The target is the outer-membrane lipoprotein LolB from Comamonadaceae.

Target sequence: MSAPLHHARRAVLLAGVLALSACALPPRTVQDADQGMWSGRLALQVEGEQAQSFSASFELRGSPERGELSLFTPLGATAAQLRWEPGTAWLRADGRERRYASIEDLSADATGTPLPLAALFDWLAGRAADVPGWQADLSRVADGRISARRSMPLPTAELRIVFAP

Starting minibinder, 85 residues: DEELERLKEEVKEYLRSSSRLDNYYFHDFNDIYFWYDEDLNSVFILIHEGKLIAYFYIGAEVFEIAEIKNLDDLKYYLDKFLEAL

Modelled complex:
Amino acid sequence: MSAPLHHARRAVLLAGVLALSACALPPRTVQDADQGMWSGRLALQVEGEQAQSFSASFELRGSPERGELSLFTPLGATAAQLRWEPGTAWLRADGRERRYASIEDLSADATGTPLPLAALFDWLAGRAADVPGWQADLSRVADGRISARRSMPLPTAELRIVFAP
Amino acid sequence: DEELERLKEEVKEYLRSSSRLDNYYFHDFNDIYFWYDEDLNSVFILIHEGKLIAYFYIGAEVFEIAEIKNLDDLKYYLDKFLEAL
């Protein structure tokens, strides 16, 4: 059995949020984009000997230097909460909290591959980012679609994001 | 509930064998079954509060949340979902 994705609780827009009971995610204000707040759904596929995949609804807040990524179950409960600031990062999941030196260390431990979480802020805003080993397709970002693939280092990974632009 | 778990597995086998979802990726995580395509149009299957529930997403938005009481329910909601894409 592959290692389970880490779980966490998310206070903002958690259980009881109408996004799961309605035909749309909670409304996003104009200020949400200006404050580095994004929401949508993502899927990650990691190839290789221990291939993994998962998908979740997400909320991303803050900036590459200080921010928070919350992942939600279909029921609206927080499955995992990732937080970071200069020099440290935390994963809260399954009633536990673990600390890491960086988001990259956190993501590698949780998913088997370092995720370019800092670059997500650029990609969601429609900006290219130089992330070694990753190539992002931003041609559909105006339609709320991003695809990014890592070819190095192995294992190969693919990240797909849909959001309301 | 053994009957509900059997239904959940029957639904999984139907969806995994369906040619209508050939372009979908499948995974199983924390007792939730997920299918999604390249645009994240998605079907989630889970048991919640004694009911088998299907969530259907078109992109980032919930299309429908439905209780699945039998395979015919699944086929009905799946048809609605695929027609809306």

The site on LolB is a stretch of β-sheet that mixes nonpolar residues (L42, A43, F54, V162) with serines (S53, S55) and arginines (R41, R160), while loops contribute P74, L75 and R140. The binder meets it mainly with its own strands. All structures and binding effects here come from computation, not measurement. Each design is compared with the current lead, initially the starting minibinder.

## Design 1: E61A

Within the binder, the E61A change does not appreciably alter its predicted affinity. Although the pose shifts, neither glutamate nor alanine at this strand 5 position keeps a steady contact with LolB, so the charge appears dispensable. The change is not kept.

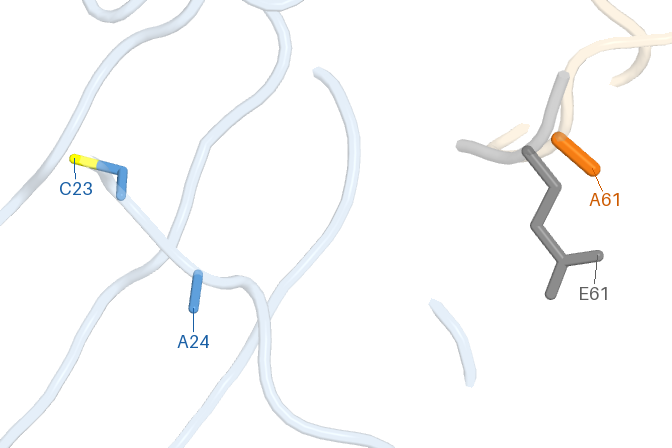
E61A near target C23 and A24, with the old side chain gray, the new one orange and target residues blue. In every panel, a dashed line is a polar contact in that particular model; a bond that most other predictions lack is treated as absent in the text.

## Design 2: S42W

The predicted effect of S42W on binding is a reduction. On binder strand 3, serine hydrogen-bonds to target R41. Tryptophan instead lies against target R41, S55 and A56 and hydrogen-bonds to S55, while binder L40 and A60 lose contact with target R160 and V162, respectively. Its bulk may displace these neighbors, and serine stays.

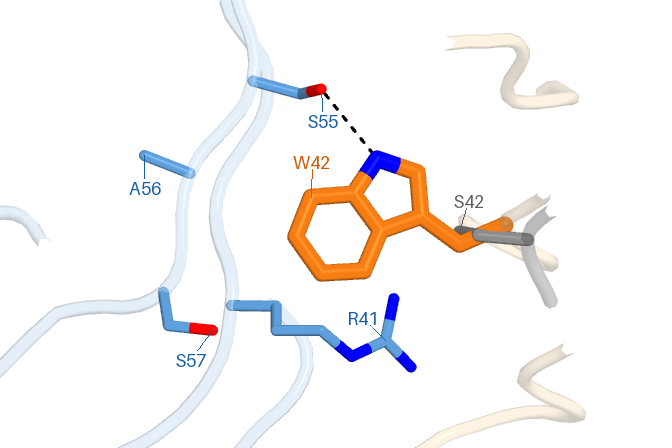
S42W with target R41, S55, A56 and S57.

## Design 3: Y36I and L40Y

When Y36I and L40Y are modeled, the complex is greatly destabilized. In the current lead, Y36 on strand 2 rests on target A43 and S55. L40 on strand 3 nestles among target R41, L42, A43, R160 and V162, its backbone hydrogen-bonded to R41. The variant cannot be placed reliably, and neither change can be blamed alone. Both are dropped.

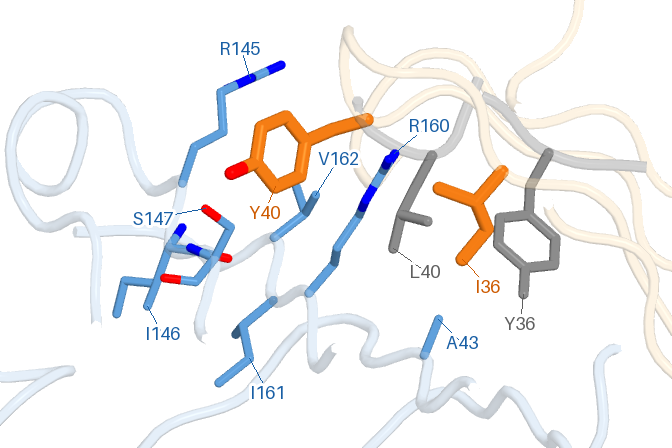
L40Y and Y36I with target A43, R145, R160 and V162.

## Design 4: L40Q and A60L

The L40Q and A60L variant is expected to lose much of its affinity. Binder L40 and the loop residue A60 both normally touch target V162. Glutamine brings a polar amide to this nonpolar spot, and leucine may crowd it, but the variant's pose is too uncertain to test either idea. Neither is kept.

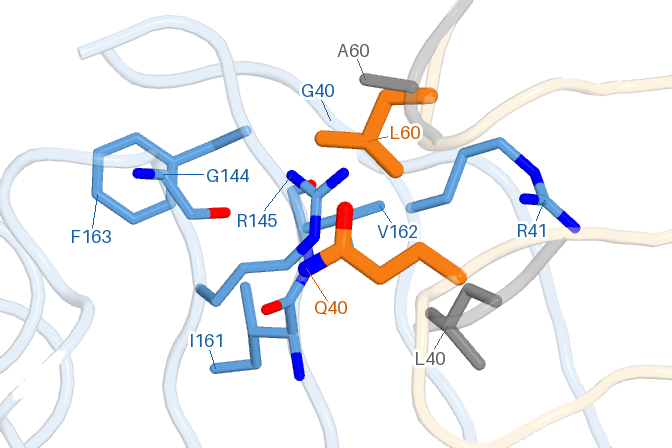
L40Q and A60L, laid onto the earlier design's pose, with target R41, V162 and F163.

## Design 5: L40T

Owing to L40T, the modeled complex weakens sharply. Again no dependable pose emerges, but this time binder position 40 alone is responsible. Threonine is shorter and more polar than leucine, and probably cannot fill the space between target A43, V162 and the arginine stems. Leucine stays.

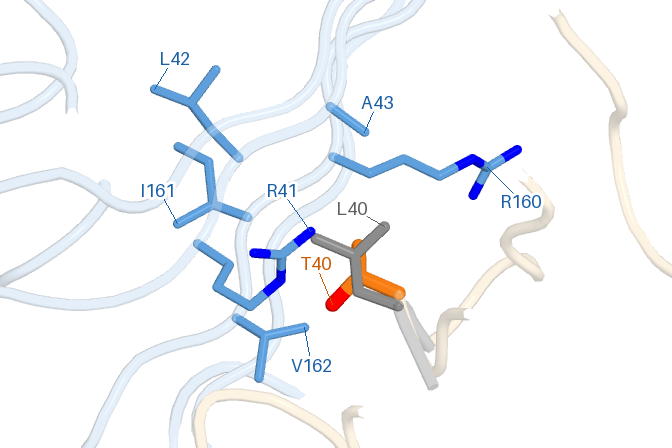
L40T with target R41, L42, A43, R160 and V162.

## Design 6: G59D and V62Y

Together, G59D and V62Y decrease the binder's predicted affinity. Binder loop position 59 trades a backbone hydrogen bond to target R41 for a salt bridge with target R145. Position 62, on strand 5, has no lasting target contact before or after. The loop may prefer glycine's flexibility, though the contacts do not settle the cause. Both changes are dropped.

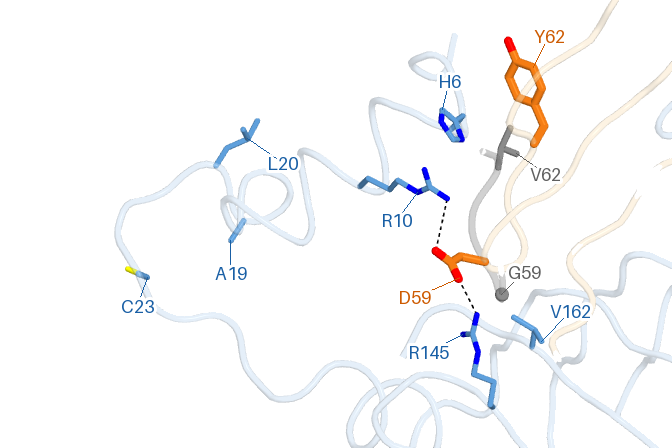
G59D and V62Y with target residues including R145 and V162.

## Design 7: Y25E and Y57F

The computed effect of Y25E and Y57F on binding is a large improvement. On binder strand 1, position 25 gives up target Q45 and sits near the like-charged target E158. On strand 4, position 57 sheds its hydroxyl but stays against target R41. Neither obviously explains the gain.

The interface also resettles: binder F34 gains target F54 and S55, and binder H27 hydrogen-bonds to target S53, while binder H27, I32 and Y36 lose some packing. That rearrangement may be what helps. The pair becomes the current lead.

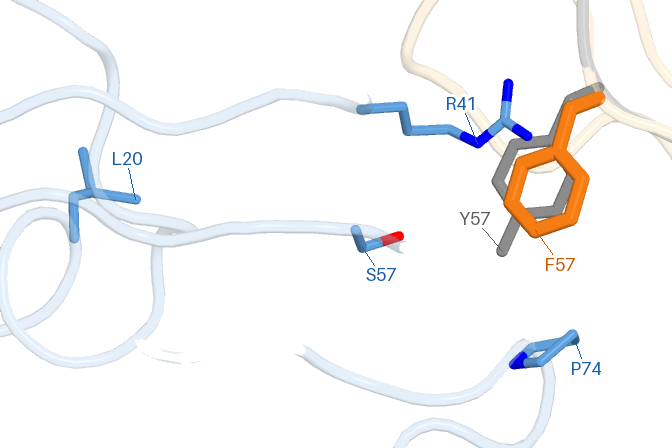
Y57F with target L20, R41, S57 and P74.

## Design 8: D28V

When D28V is modeled, the complex is stabilized. Aspartate on binder strand 1 has no steady partner, and valine only grazes target S53, but binder F34 now reaches that serine too. Valine suits β-strands better than aspartate does, so the benefit may be indirect, through a firmer sheet. D28V joins the current lead.

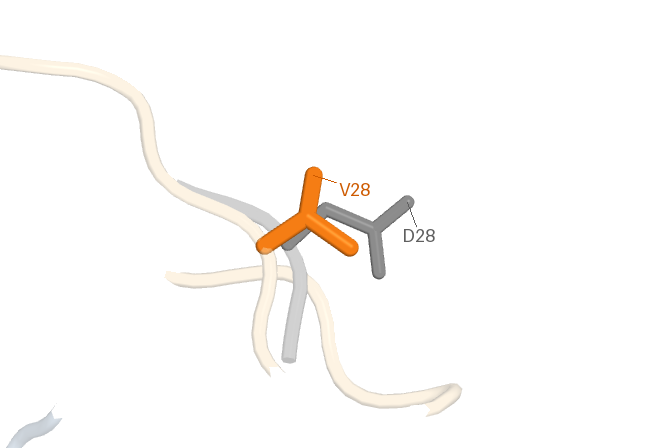
D28V, with no target residue close enough to be drawn.

## Design 9: F34M and D39N

The F34M and D39N variant is predicted to lose affinity. On binder strand 2, the F34 ring covers target S53, F54 and S55, whereas methionine just brushes S55. In the following loop, D39 forms salt bridges with target R140 and R145; neutral asparagine only touches and hydrogen-bonds to R145. Either loss could matter, and neither change is kept.

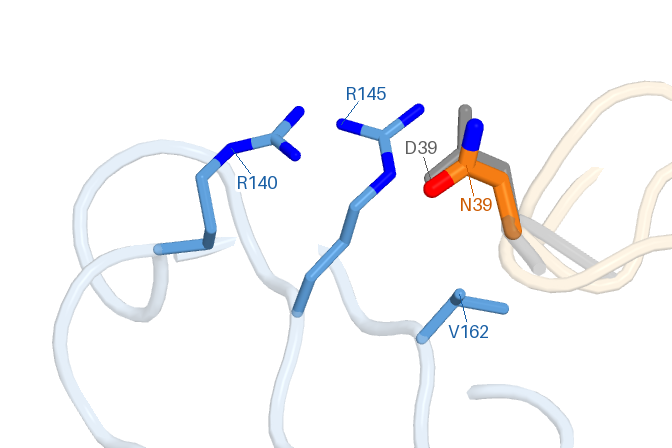
D39N with target R140, R145 and V162.

## Design 10: F29V and F44E

Owing to F29V and F44E, the modeled complex weakens greatly. Binder F29, on strand 1, leans on target F54, which valine hardly reaches. Binder F44, on strand 3, sits against target S55 and P74, while glutamate pairs with target R41 instead. The pose shifts, and binder F34 loses target S53 and F54. A salt bridge seems poor compensation for the aromatic packing, and both changes are dropped.

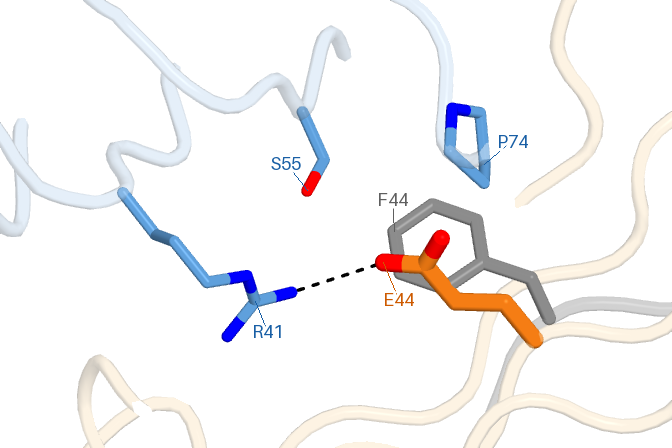
F44E with target R41, S55 and P74.

## Design 11: F29A and F34Y

Within the binder, F29A and F34Y decrease predicted affinity. Alanine loses target F54 and only skims target S53. Tyrosine keeps the ring against target F54 and S55 and adds hydrogen bonds to S53 and the F54 backbone. Losing binder F29 therefore looks the likelier cause, although it is not tested alone. The current lead stands.

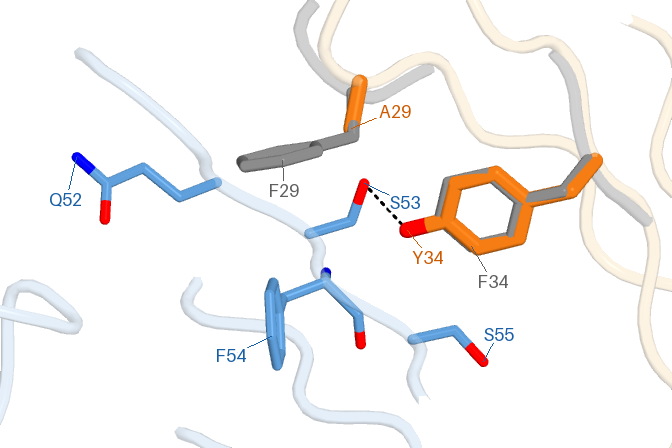
F34Y and F29A with target Q52, S53, F54 and S55.

## Design 12: L46F

Judged against the current lead, the predicted effect of L46F is about neutral. Leucine on binder strand 3 already touches target L75. Phenylalanine adds target P74, and binder Y55 gains a hydrogen bond to that proline's backbone. The extra contacts bring no clear benefit, so leucine stays.

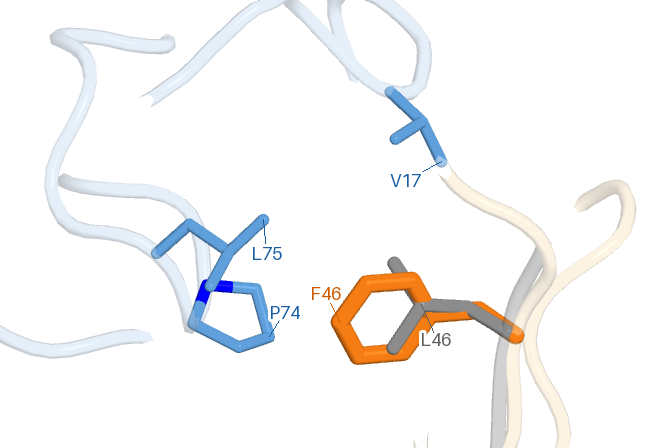
L46F with target V17, P74 and L75, the old binder laid onto the new pose.

## Design 13: E38Q and H48V

When E38Q and H48V are modeled, the complex is essentially unaffected. Binder loop residue E38 only brushes target R140 and R160, and glutamine still brushes R160. On strand 3, valine takes over histidine's contact with target L75. Both positions seem tolerant, but neither change is carried forward.

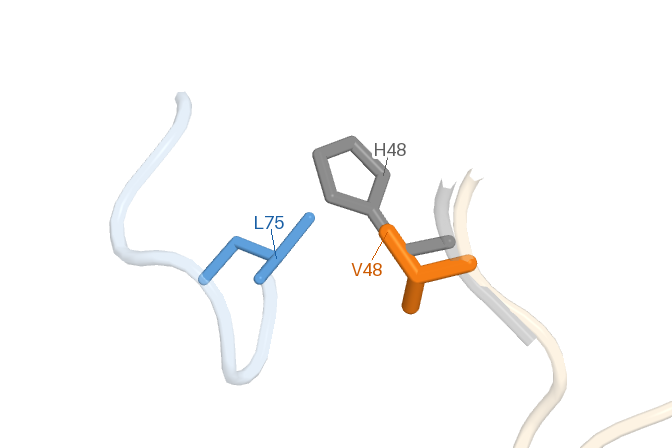
H48V with target L75.

## Design 14: F34T

The F34T variant is expected to lose a great deal of affinity. Threonine scarcely reaches target S55, where the ring spans S53 to S55. Binder F44 and F57 also slip off target S55 and P74, respectively, and new contacts, including a salt bridge from binder E25 to target R160, do not compensate. This single change suggests that position 34 needs a broad, flat side chain. Phenylalanine stays.

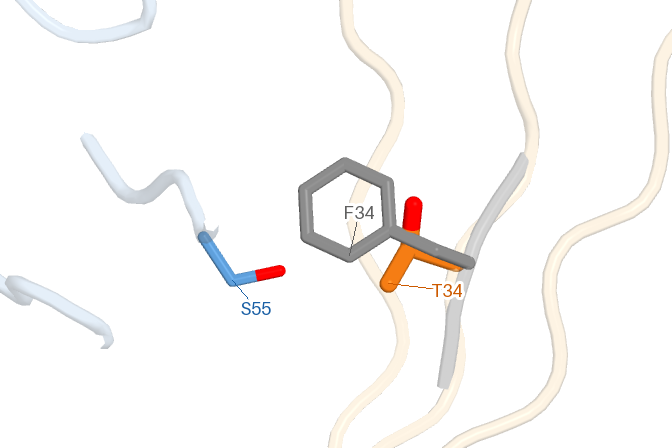
F34T with target S55, the old binder laid onto the new pose.

## Design 15: H48D and Y55S

Owing to H48D and Y55S, the modeled complex strengthens. Aspartate keeps histidine's contact with target L75. On binder strand 4, tyrosine covers target P74 and L75, whereas serine touches P74 and hydrogen-bonds to its backbone.

Binder F44, A60 and I65 gain target R41, F163 and L75, respectively, though binder G59 loses its bond to R41. The smaller side chains may let the surfaces settle closer. The credit cannot be divided, and both changes enter the current lead.

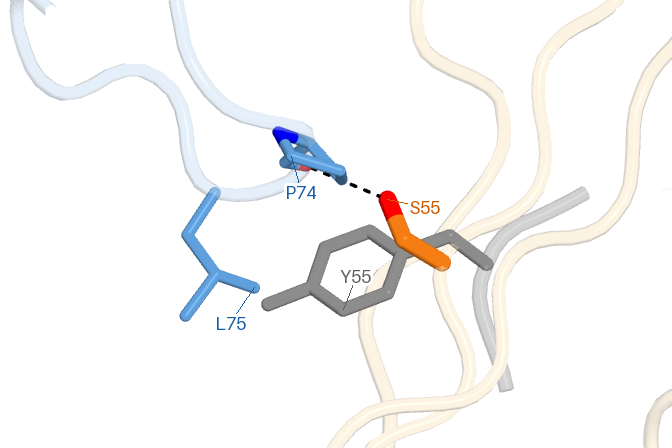
Y55S with target P74 and L75.

## Design 16: I32M

The I32M change leaves the binder's predicted affinity about the same. On strand 2, methionine rests on target P74, which isoleucine hardly reaches. Binder G59 regains its hydrogen bond to target R41, but binder L40 loses its packing against that arginine. These effects may cancel, and isoleucine stays.

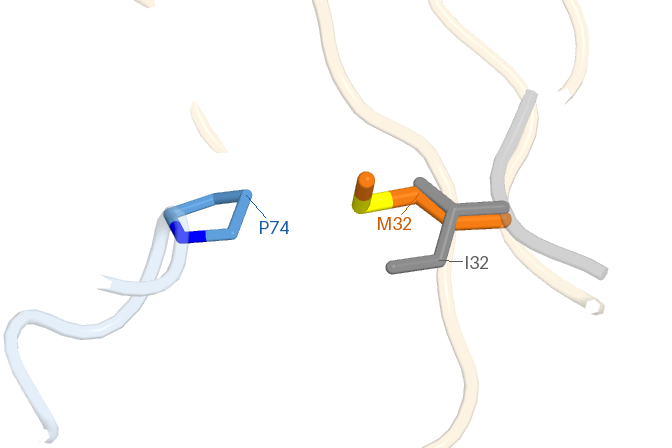
I32M with target P74.

## Design 17: L40Q and F57E

The predicted effect of L40Q and F57E on binding is a large reduction. Glutamine hydrogen-bonds to the backbone of target R160 but loses target A43 and the backbone bond to R41. Glutamate swaps the ring's packing against target R41 and P74 for a salt bridge with R41 and a hydrogen bond to target S57. Binder S42, F44 and A60 also lose contacts. Polar bonds seem a poor substitute for nonpolar packing here, and both changes are dropped.

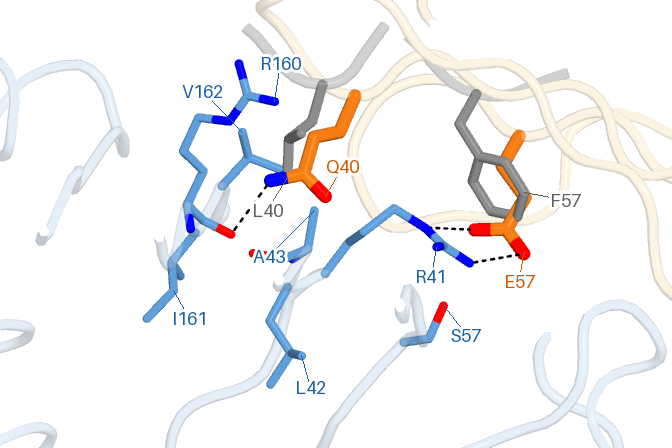
L40Q and F57E with target R41, A43, S57, R160 and V162.

## What LolB wants from a binder

Design 15 ranks best overall, carrying Y25E, D28V, H48D, Y55S and Y57F. It is predicted to bind far better than the start, and its interface is modeled with confidence.

Final sequence: DEELERLKEEVKEYLRSSSRLDNYEFHVFNDIYFWYDEDLNSVFILIDEGKLIASFFIGAEVFEIAEIKNLDDLKYYLDKFLEAL

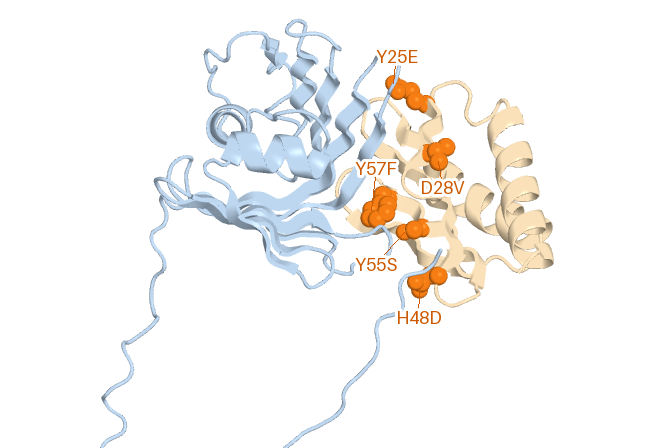
The whole final complex, with the target pale blue, the binder pale orange and side chains that differ from the start as orange spheres.

The predictions most clearly favor leucine at binder position 40, tucked among target R41, L42, A43, R160 and V162, and phenylalanine at 34, across target S53 to S55. Paired changes suggest keeping rings at binder 29, against target F54, and at 44 and 57, against target R41 and P74.

Around this core, they favor a small hydrogen-bonding serine at binder 42 and a strand-friendly valine at 28. With less certainty, they favor aspartate at 39, facing target R140 and R145, and serine at 55, beside target P74. Binder positions 32, 38, 46, 48 and 61 tolerate the substitutions tried.

They disfavor threonine at binder 34 or 40, bulk at 42, and designs that trade a ring for a glutamate facing target R41. Despite its arginines, this site is predicted to reward close nonpolar packing at the center, with acidic partners better placed on the binder's loop around position 39.